# A nanobody against a Rap1a immunity protein

The nanobody covers a patch of helices and neighbouring loops on a Rap1a immunity protein domain-containing protein from Variovorax. Every structure and outcome here reflects a model's prediction of the interface, with nothing measured in a lab.

Target sequence: MKTIFLVAALFSSTAFATKPVISVYEGLPCRTVLEHRRDGSVRAQLHQYARGYISAYNTYNAQRIYPDLSEKMVVDYVVKHCRKNPGYGTLNAIRSMAIELGAADLPRTKEP

Starting nanobody: EVQLVESGGGLVQAGGSLRLSCVASGIIIGDHNMAWYRQPPGNERDWVATIGKSLIVYADSVKGRFTVSRDNAKNTLYLQMNSLEPEDTATYYCWDITSRIWGQGTLVTVSS

Predicted complex (target, then binder):
Amino acid sequence: MKTIFLVAALFSSTAFATKPVISVYEGLPCRTVLEHRRDGSVRAQLHQYARGYISAYNTYNAQRIYPDLSEKMVVDYVVKHCRKNPGYGTLNAIRSMAIELGAADLPRTKEP
Amino acid sequence: EVQLVESGGGLVQAGGSLRLSCVASGIIIGDHNMAWYRQPPGNERDWVATIGKSLIVYADSVKGRFTVSRDNAKNTLYLQMNSLEPEDTATYYCWDITSRIWGQGTLVTVSS
């Protein structure tokens, strides 16, 4: 009596979408950054986030991006990006910054 | 097809100046993030400068001496190199970050 297994074939045809990241830290909200851009804690968080992002990228990619950006450069870039995109998290700003510095634009993987 | 062609390299005395050009075809250079790299003899390629849509950054070793710019009418990227030093001797490459295309390189030799 082997009637339990017919469902398995349906699972295999649709279950294997590629997911780049299941849990993603999106950073401080842009509105928080715009309101608190002079706060040393906010500035340090943005700086370390950018450094961590670039460091992780460089660990896993052959074409590396070299500059270790100053706190001022990161904050100025993120604030400029956030003024154009106030409804987003700062991940978008950091990714855009990394792309401008030479990171590959990683495609968003959509589920099939 | 995207092509990048560097020119303007040559032999120059220490303290001198050169301007490198990178003529692009197959892209509109103003829509792309662009960079200069250099490869000293027997060494790895080193990042020199990046000109993106919203940032311009320089390696510490060239900051204040080199200036990256572009002329969209000529579809050309420039690297103005002033106060040249023997350690600036390298093959200089134009890099289109957006399309991931390298130029062929132009040799700069700085004699003491």

Numbering runs sequentially along each chain, without an antibody scheme. Each round mutates the running best, initially the starting nanobody, and is compared with it.

## CDR2 and its neighbours on the helical face

Round 1 makes S54→Y and V57→Y in CDR2. S54 lies against the target's Y77 and hydrogen-bonds to its E100, while V57 touches the target's M73. The variant scores below the starting design. The model cannot place it reliably, perhaps because the rings need more room than these sites offer.

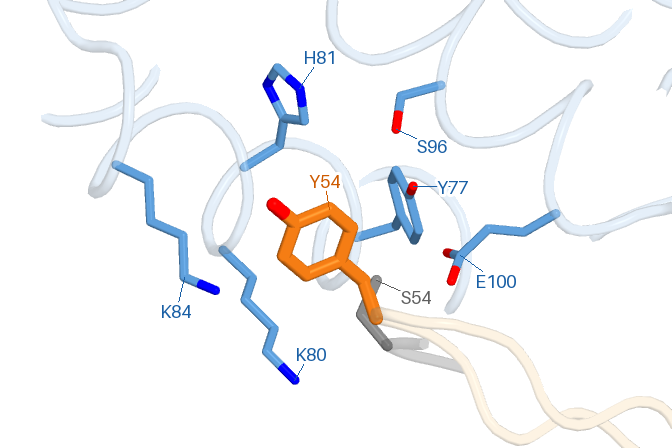
S54→Y near the target's Y77, K80 and E100, with the old side chain gray, the new one orange and target residues blue. Throughout, dashed lines are the polar contacts of just the one model drawn; a bond that most other predictions lack is treated as absent in the text.

Round 2 pairs L55→T with I97→M. L55 nestles against the target's Y77, E100 and L101, and I97, in CDR3, meets its G102. This scores below the running best, with no dependable docking. Threonine probably offers too little nonpolar surface, though methionine may share the blame.

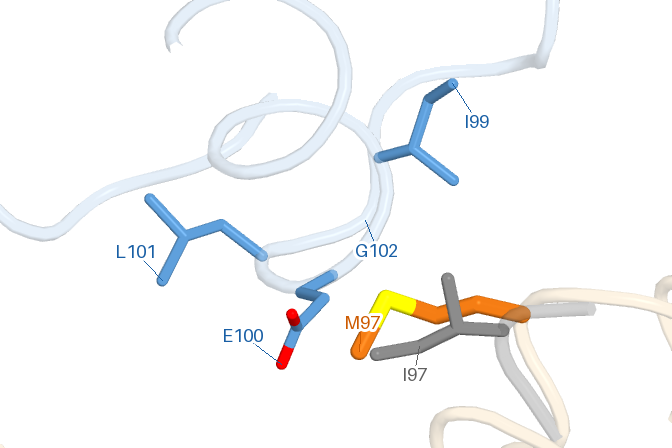
I97→M, overlaid on the earlier pose, by the target's L101 and G102.

In round 3, N33→H changes a CDR1 residue resting on the target's E100, and I97→Y changes the contact with its G102. The pair scores below the running best. Its position is uncertain, and either ring could be crowding this stretch of the target.

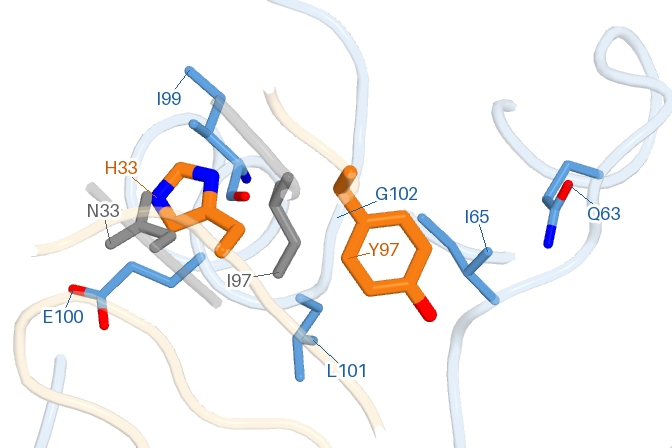
I97→Y and N33→H near the target's Q63, E100 and G102.

Round 4 tries L55→Y, at the contact with the target's Y77 and L101, alongside R100→H. The binder's R100 hydrogen-bonds to the backbone of target G102 and touches A104. The result scores below the running best and has no clear pose. Tyrosine may fit poorly, or histidine may lack arginine's reach.

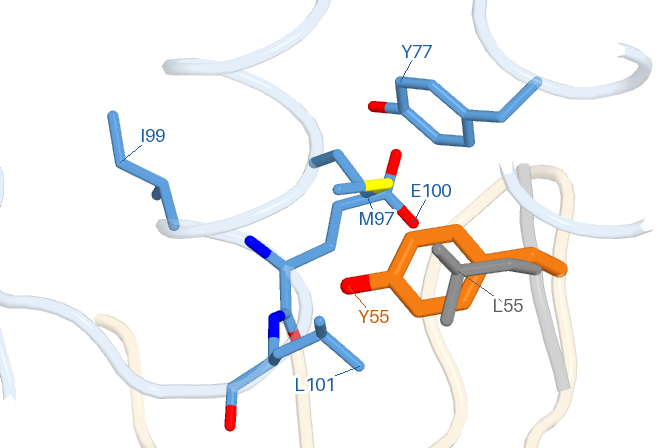
L55→Y, overlaid on the earlier pose, among the target's Y77, M97 and L101.

Round 5 combines N33→A and L55→D, both at residues touching the target's E100. Again the variant scores below the running best. No placement is convincing, plausibly because aspartate brings negative charge to a largely nonpolar site beside a glutamate.

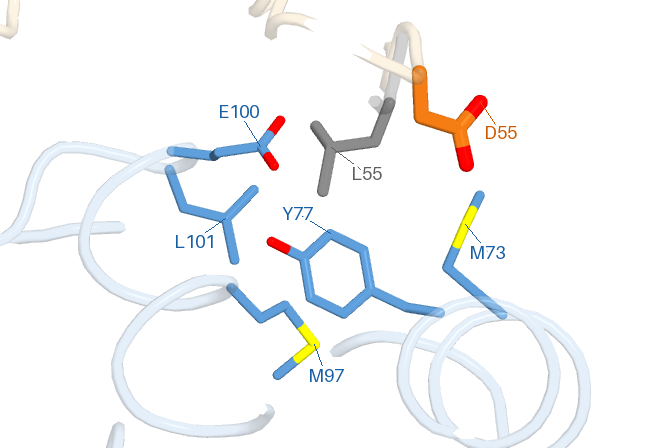
L55→D, overlaid on the earlier pose, near the target's Y77, E100 and L101.

Round 6 introduces G52→R and S54→P. G52 only grazes the target's E100, to which S54 hydrogen-bonds. The design scores below the running best, its pose unresolved. Proline has neither a hydroxyl nor a backbone NH to donate, and arginine may not fit where glycine sat.

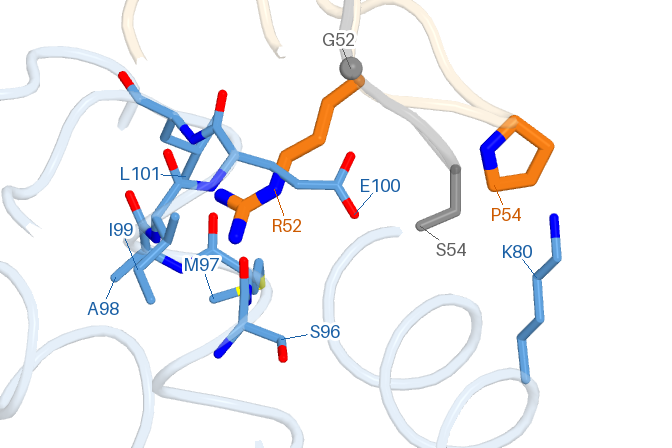
G52→R and S54→P, overlaid on the earlier pose, near the target's K80 and E100.

Round 7 brings T50→K and G52→F. Both original residues brush the target's E100, and T50 also its L101. This version scores below the running best and cannot be placed with confidence. Light contact need not mean spare room, so the added bulk may hold the nanobody away.

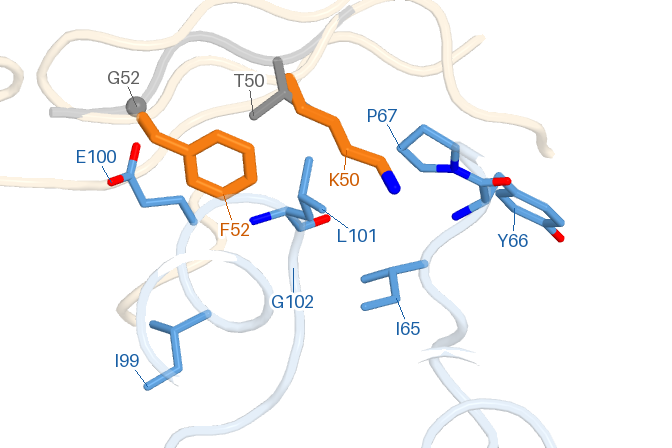
G52→F and T50→K, overlaid on the earlier pose, by the target's E100 and L101.

Round 8 makes L55→Y, against the target's Y77 and L101, and R100→W, beside its G102 and A104. It scores below the running best, without a trustworthy pose. Tyrosine 55 is shared with round 4, but so is the loss of arginine, so their effects cannot be separated.

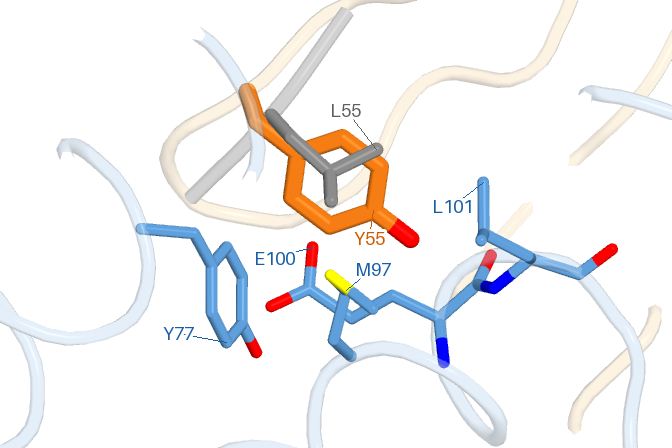
L55→Y, overlaid on the earlier pose, beside the target's Y77, E100 and L101.

Round 9 makes T50→G, S54→D and V57→A. T50 skims the target's E100 and L101, S54 contacts its Y77 and E100, and V57 touches its M73. The trio scores far above the starting design and becomes the running best. D54 forms salt bridges with the target's K80 and K84 and keeps a backbone hydrogen bond to E100, despite their like charges. A57 now meets target L101. The binder's W47 gains contact with target I65 and a hydrogen bond to the L101 backbone, while binder Y58 pairs backbone to backbone with target D68. Complementary charge and a closer fit from smaller side chains may both contribute.

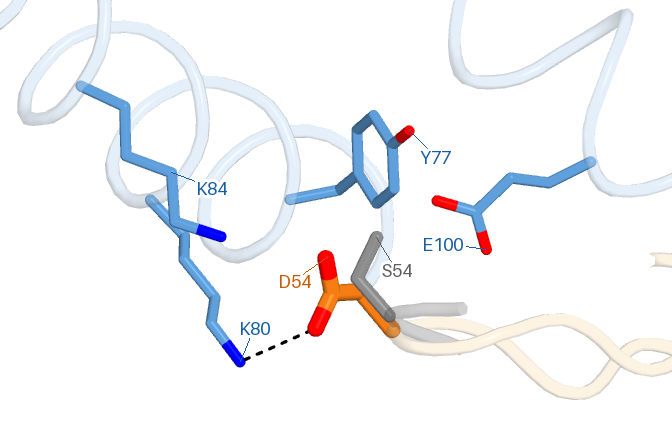
S54→D with the target's Y77, K80, K84 and E100.

Round 10 tests N33→V, against the target's E100, with D54→G, at the salt bridges to its K80 and K84. The variant scores far below the running best, and no reliable pose remains. Glycine cannot pair with the lysines, a likely cost, although the loss of N33's polar amide may also matter.

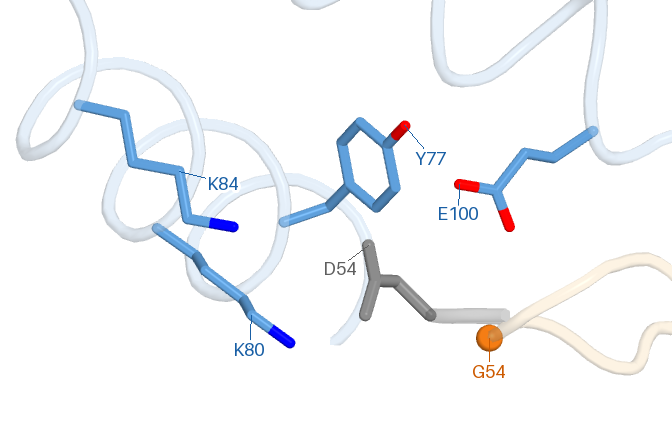
D54→G beside the target's Y77, K80, K84 and E100.

## The helical pocket and the CDR3 edge

Round 11 makes L55→I and W95→Y. L55 now lies against the target's Y77 and L101, and W95 against its Q63. The pair scores above the running best and is carried forward. I55 keeps those neighbours and adds the target's M97 and E100, while Y95 gains a hydrogen bond to Q63. Isoleucine's branching may fill the pocket better, but either mutation could account for the gain.

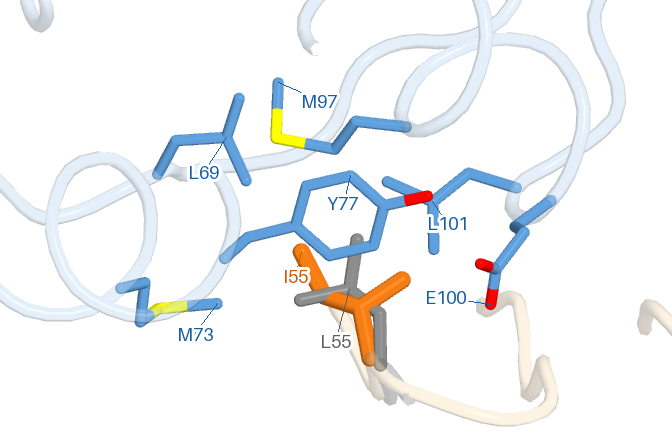
L55→I among the target's Y77, M97, E100 and L101.

Round 12 combines I97→A, which touches the target's L101 and G102, with S99→N, which has no lasting target contact. Scoring above the running best, this design takes its place. A97 retains the G102 contact, and N99 still has no steady partner. The binder's N33 gains a hydrogen bond to the backbone of target I99, and its W102 reaches target Q63. A smaller residue at 97 may let these neighbours settle closer, though the two mutations are not tested separately.

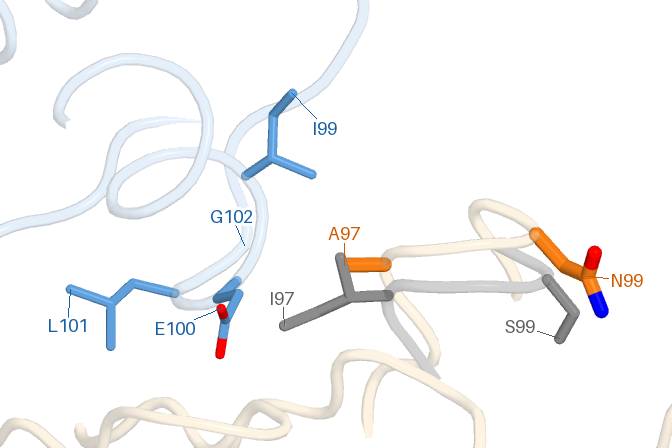
I97→A and S99→N near the target's I99, L101 and G102.

Round 13 makes I56→G, which lightly touches the target's M73 and L101, and Y95→K, which rests on its Q63. The outcome scores far below the running best, with the docking left uncertain. Glycine could loosen CDR2, and lysine lacks a flat ring to lay against Q63.

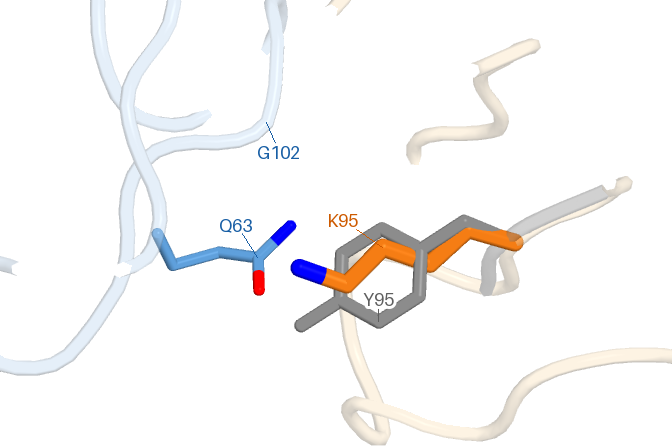
Y95→K, overlaid on the earlier pose, near the target's Q63 and G102.

Round 14 tries A57→V and Y95→W, restoring two starting residues. A57 touches the target's P67 and L101, and Y95 its Q63. The combination scores far below the running best. V57 keeps L101 but loses P67, while W95 keeps Q63 and hydrogen-bonds to the backbone of target G102. The binder's W47 also leaves P67, and its N33 loses the hydrogen bond to target I99. The larger side chains seem to shift the fit, at a cost the new contacts do not repay.

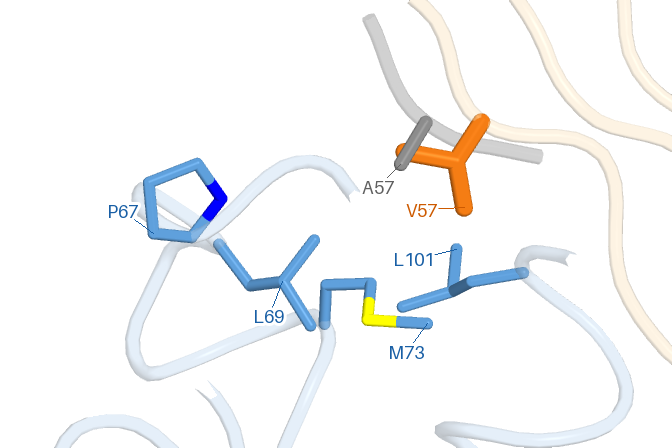
A57→V near the target's P67, M73 and L101.

## CDR2 between the helices and the loop

Round 15 introduces I55→S and A59→S. I55 sits among the target's Y77, M97, E100 and L101, whereas A59 just brushes its Y66 and D68. This scores far below the running best and yields no credible pose. Like threonine and aspartate earlier, serine probably leaves the nonpolar pocket poorly filled.

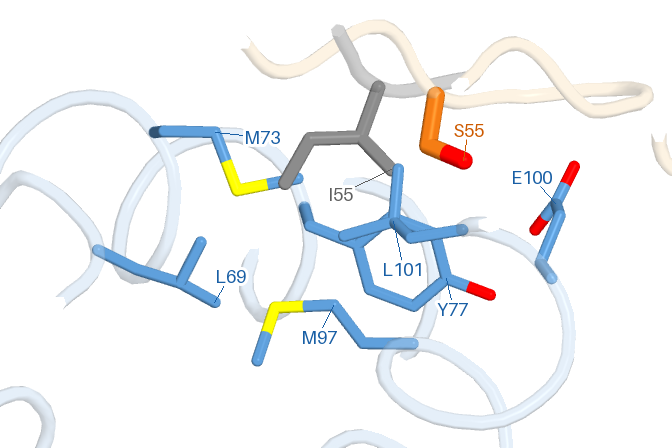
I55→S among the target's Y77, M97, E100 and L101.

Round 16 pairs G52→N, at the edge of the target's E100, with Y95→N, against its Q63. The variant scores far below the running best. With no settled pose, the cause is open: position 52 may not accept a side chain, or 95 may need its ring.

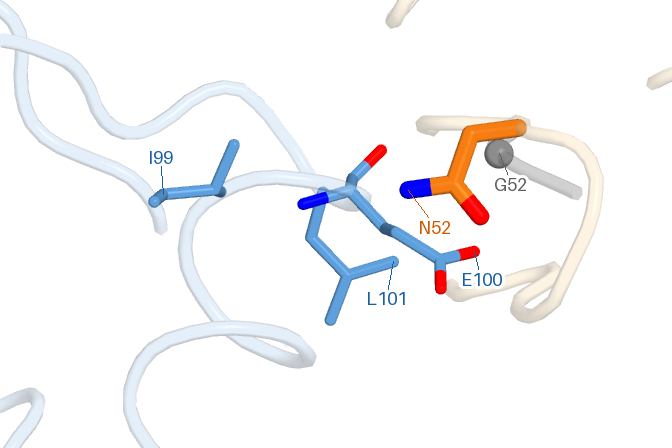
G52→N, overlaid on the earlier pose, near the target's I99, E100 and L101.

Round 17 makes G52→Y and K53→R. G52 grazes the target's E100, and K53 makes a backbone hydrogen bond to it while lying near the like-charged target K84. The design scores far below the running best and cannot be docked reliably. Since arginine preserves the charge, bulk at 52 is the likelier cause.

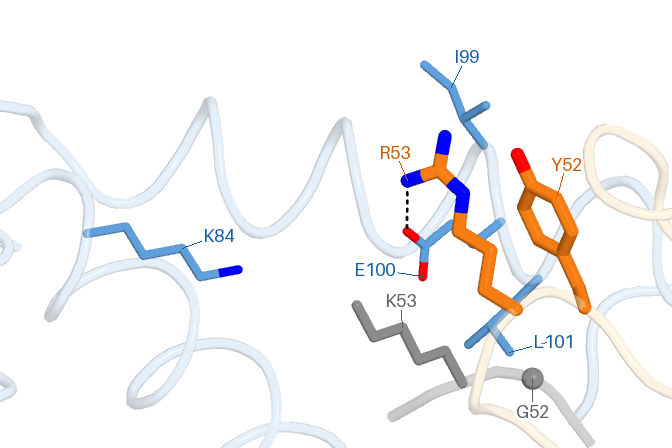
K53→R and G52→Y near the target's K84, E100 and L101.

Round 18 combines I51→L, which faintly touches the target's E100, with A57→Y, which meets its P67 and L101. It scores far below the running best. L51 has no steady contact, while Y57 reaches the target's Y66, L69 and M73 and hydrogen-bonds to its S70 backbone. Binder E44 gains a salt bridge to target R64. However, binder Y58 loses its backbone pairing with target D68, W47 leaves target P67, and D54 no longer lies against target K80. The ring appears to gain contacts by displacing its neighbours.

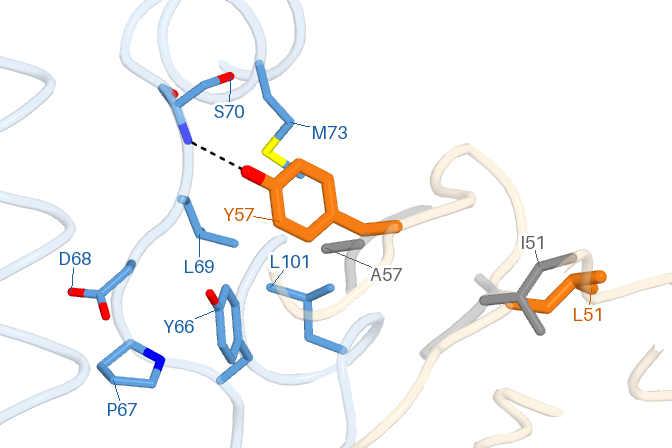
A57→Y and I51→L near the target's Y66, P67, L69 and M73.

## The whole interface

The best design overall comes from round 12 and carries T50→G, S54→D, L55→I, V57→A, W95→Y, I97→A and S99→N. It scores far above the start, with a confidently predicted interface.

Final nanobody: EVQLVESGGGLVQAGGSLRLSCVASGIIIGDHNMAWYRQPPGNERDWVAGIGKDIIAYADSVKGRFTVSRDNAKNTLYLQMNSLEPEDTATYYCYDATNRIWGQGTLVTVSS

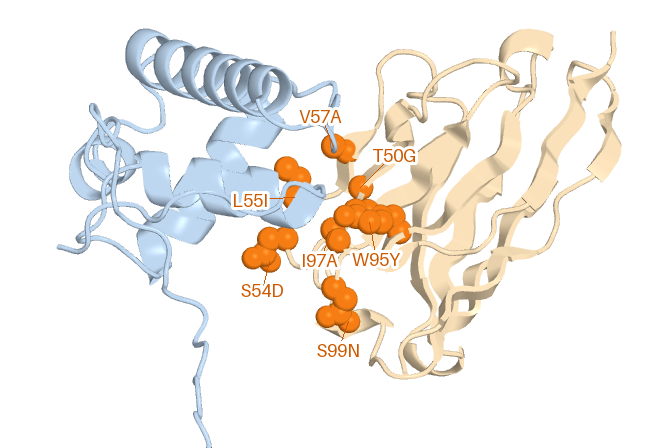
The final complex, with the target pale blue, the binder pale orange and side chains that differ from the start as orange spheres.

On the helices, the predictions favor an acidic residue at binder position 54, facing the target's K80 and K84, and a branched nonpolar one at 55, among its Y77, M97 and L101. They favor small residues at 50, 57 and 97, glycine at 52 and tyrosine at 95 beside target Q63. Unchanged binder residues complete the modelled interface: N33 bonds to the backbone of target I99, Y37 to Q63 and R64, and W47 covers I65 to P67. The binder's Y58 and K63 engage target D68, and its R100 pairs with target D105.

The predictions disfavor bulk at 50, 52, 57 and 97, polar or aromatic residues at 55, and removing the charge at 54 or the ring at 95. Because mutations always come in groups, each preference is an inference, but together they point to a close fit with matched charges.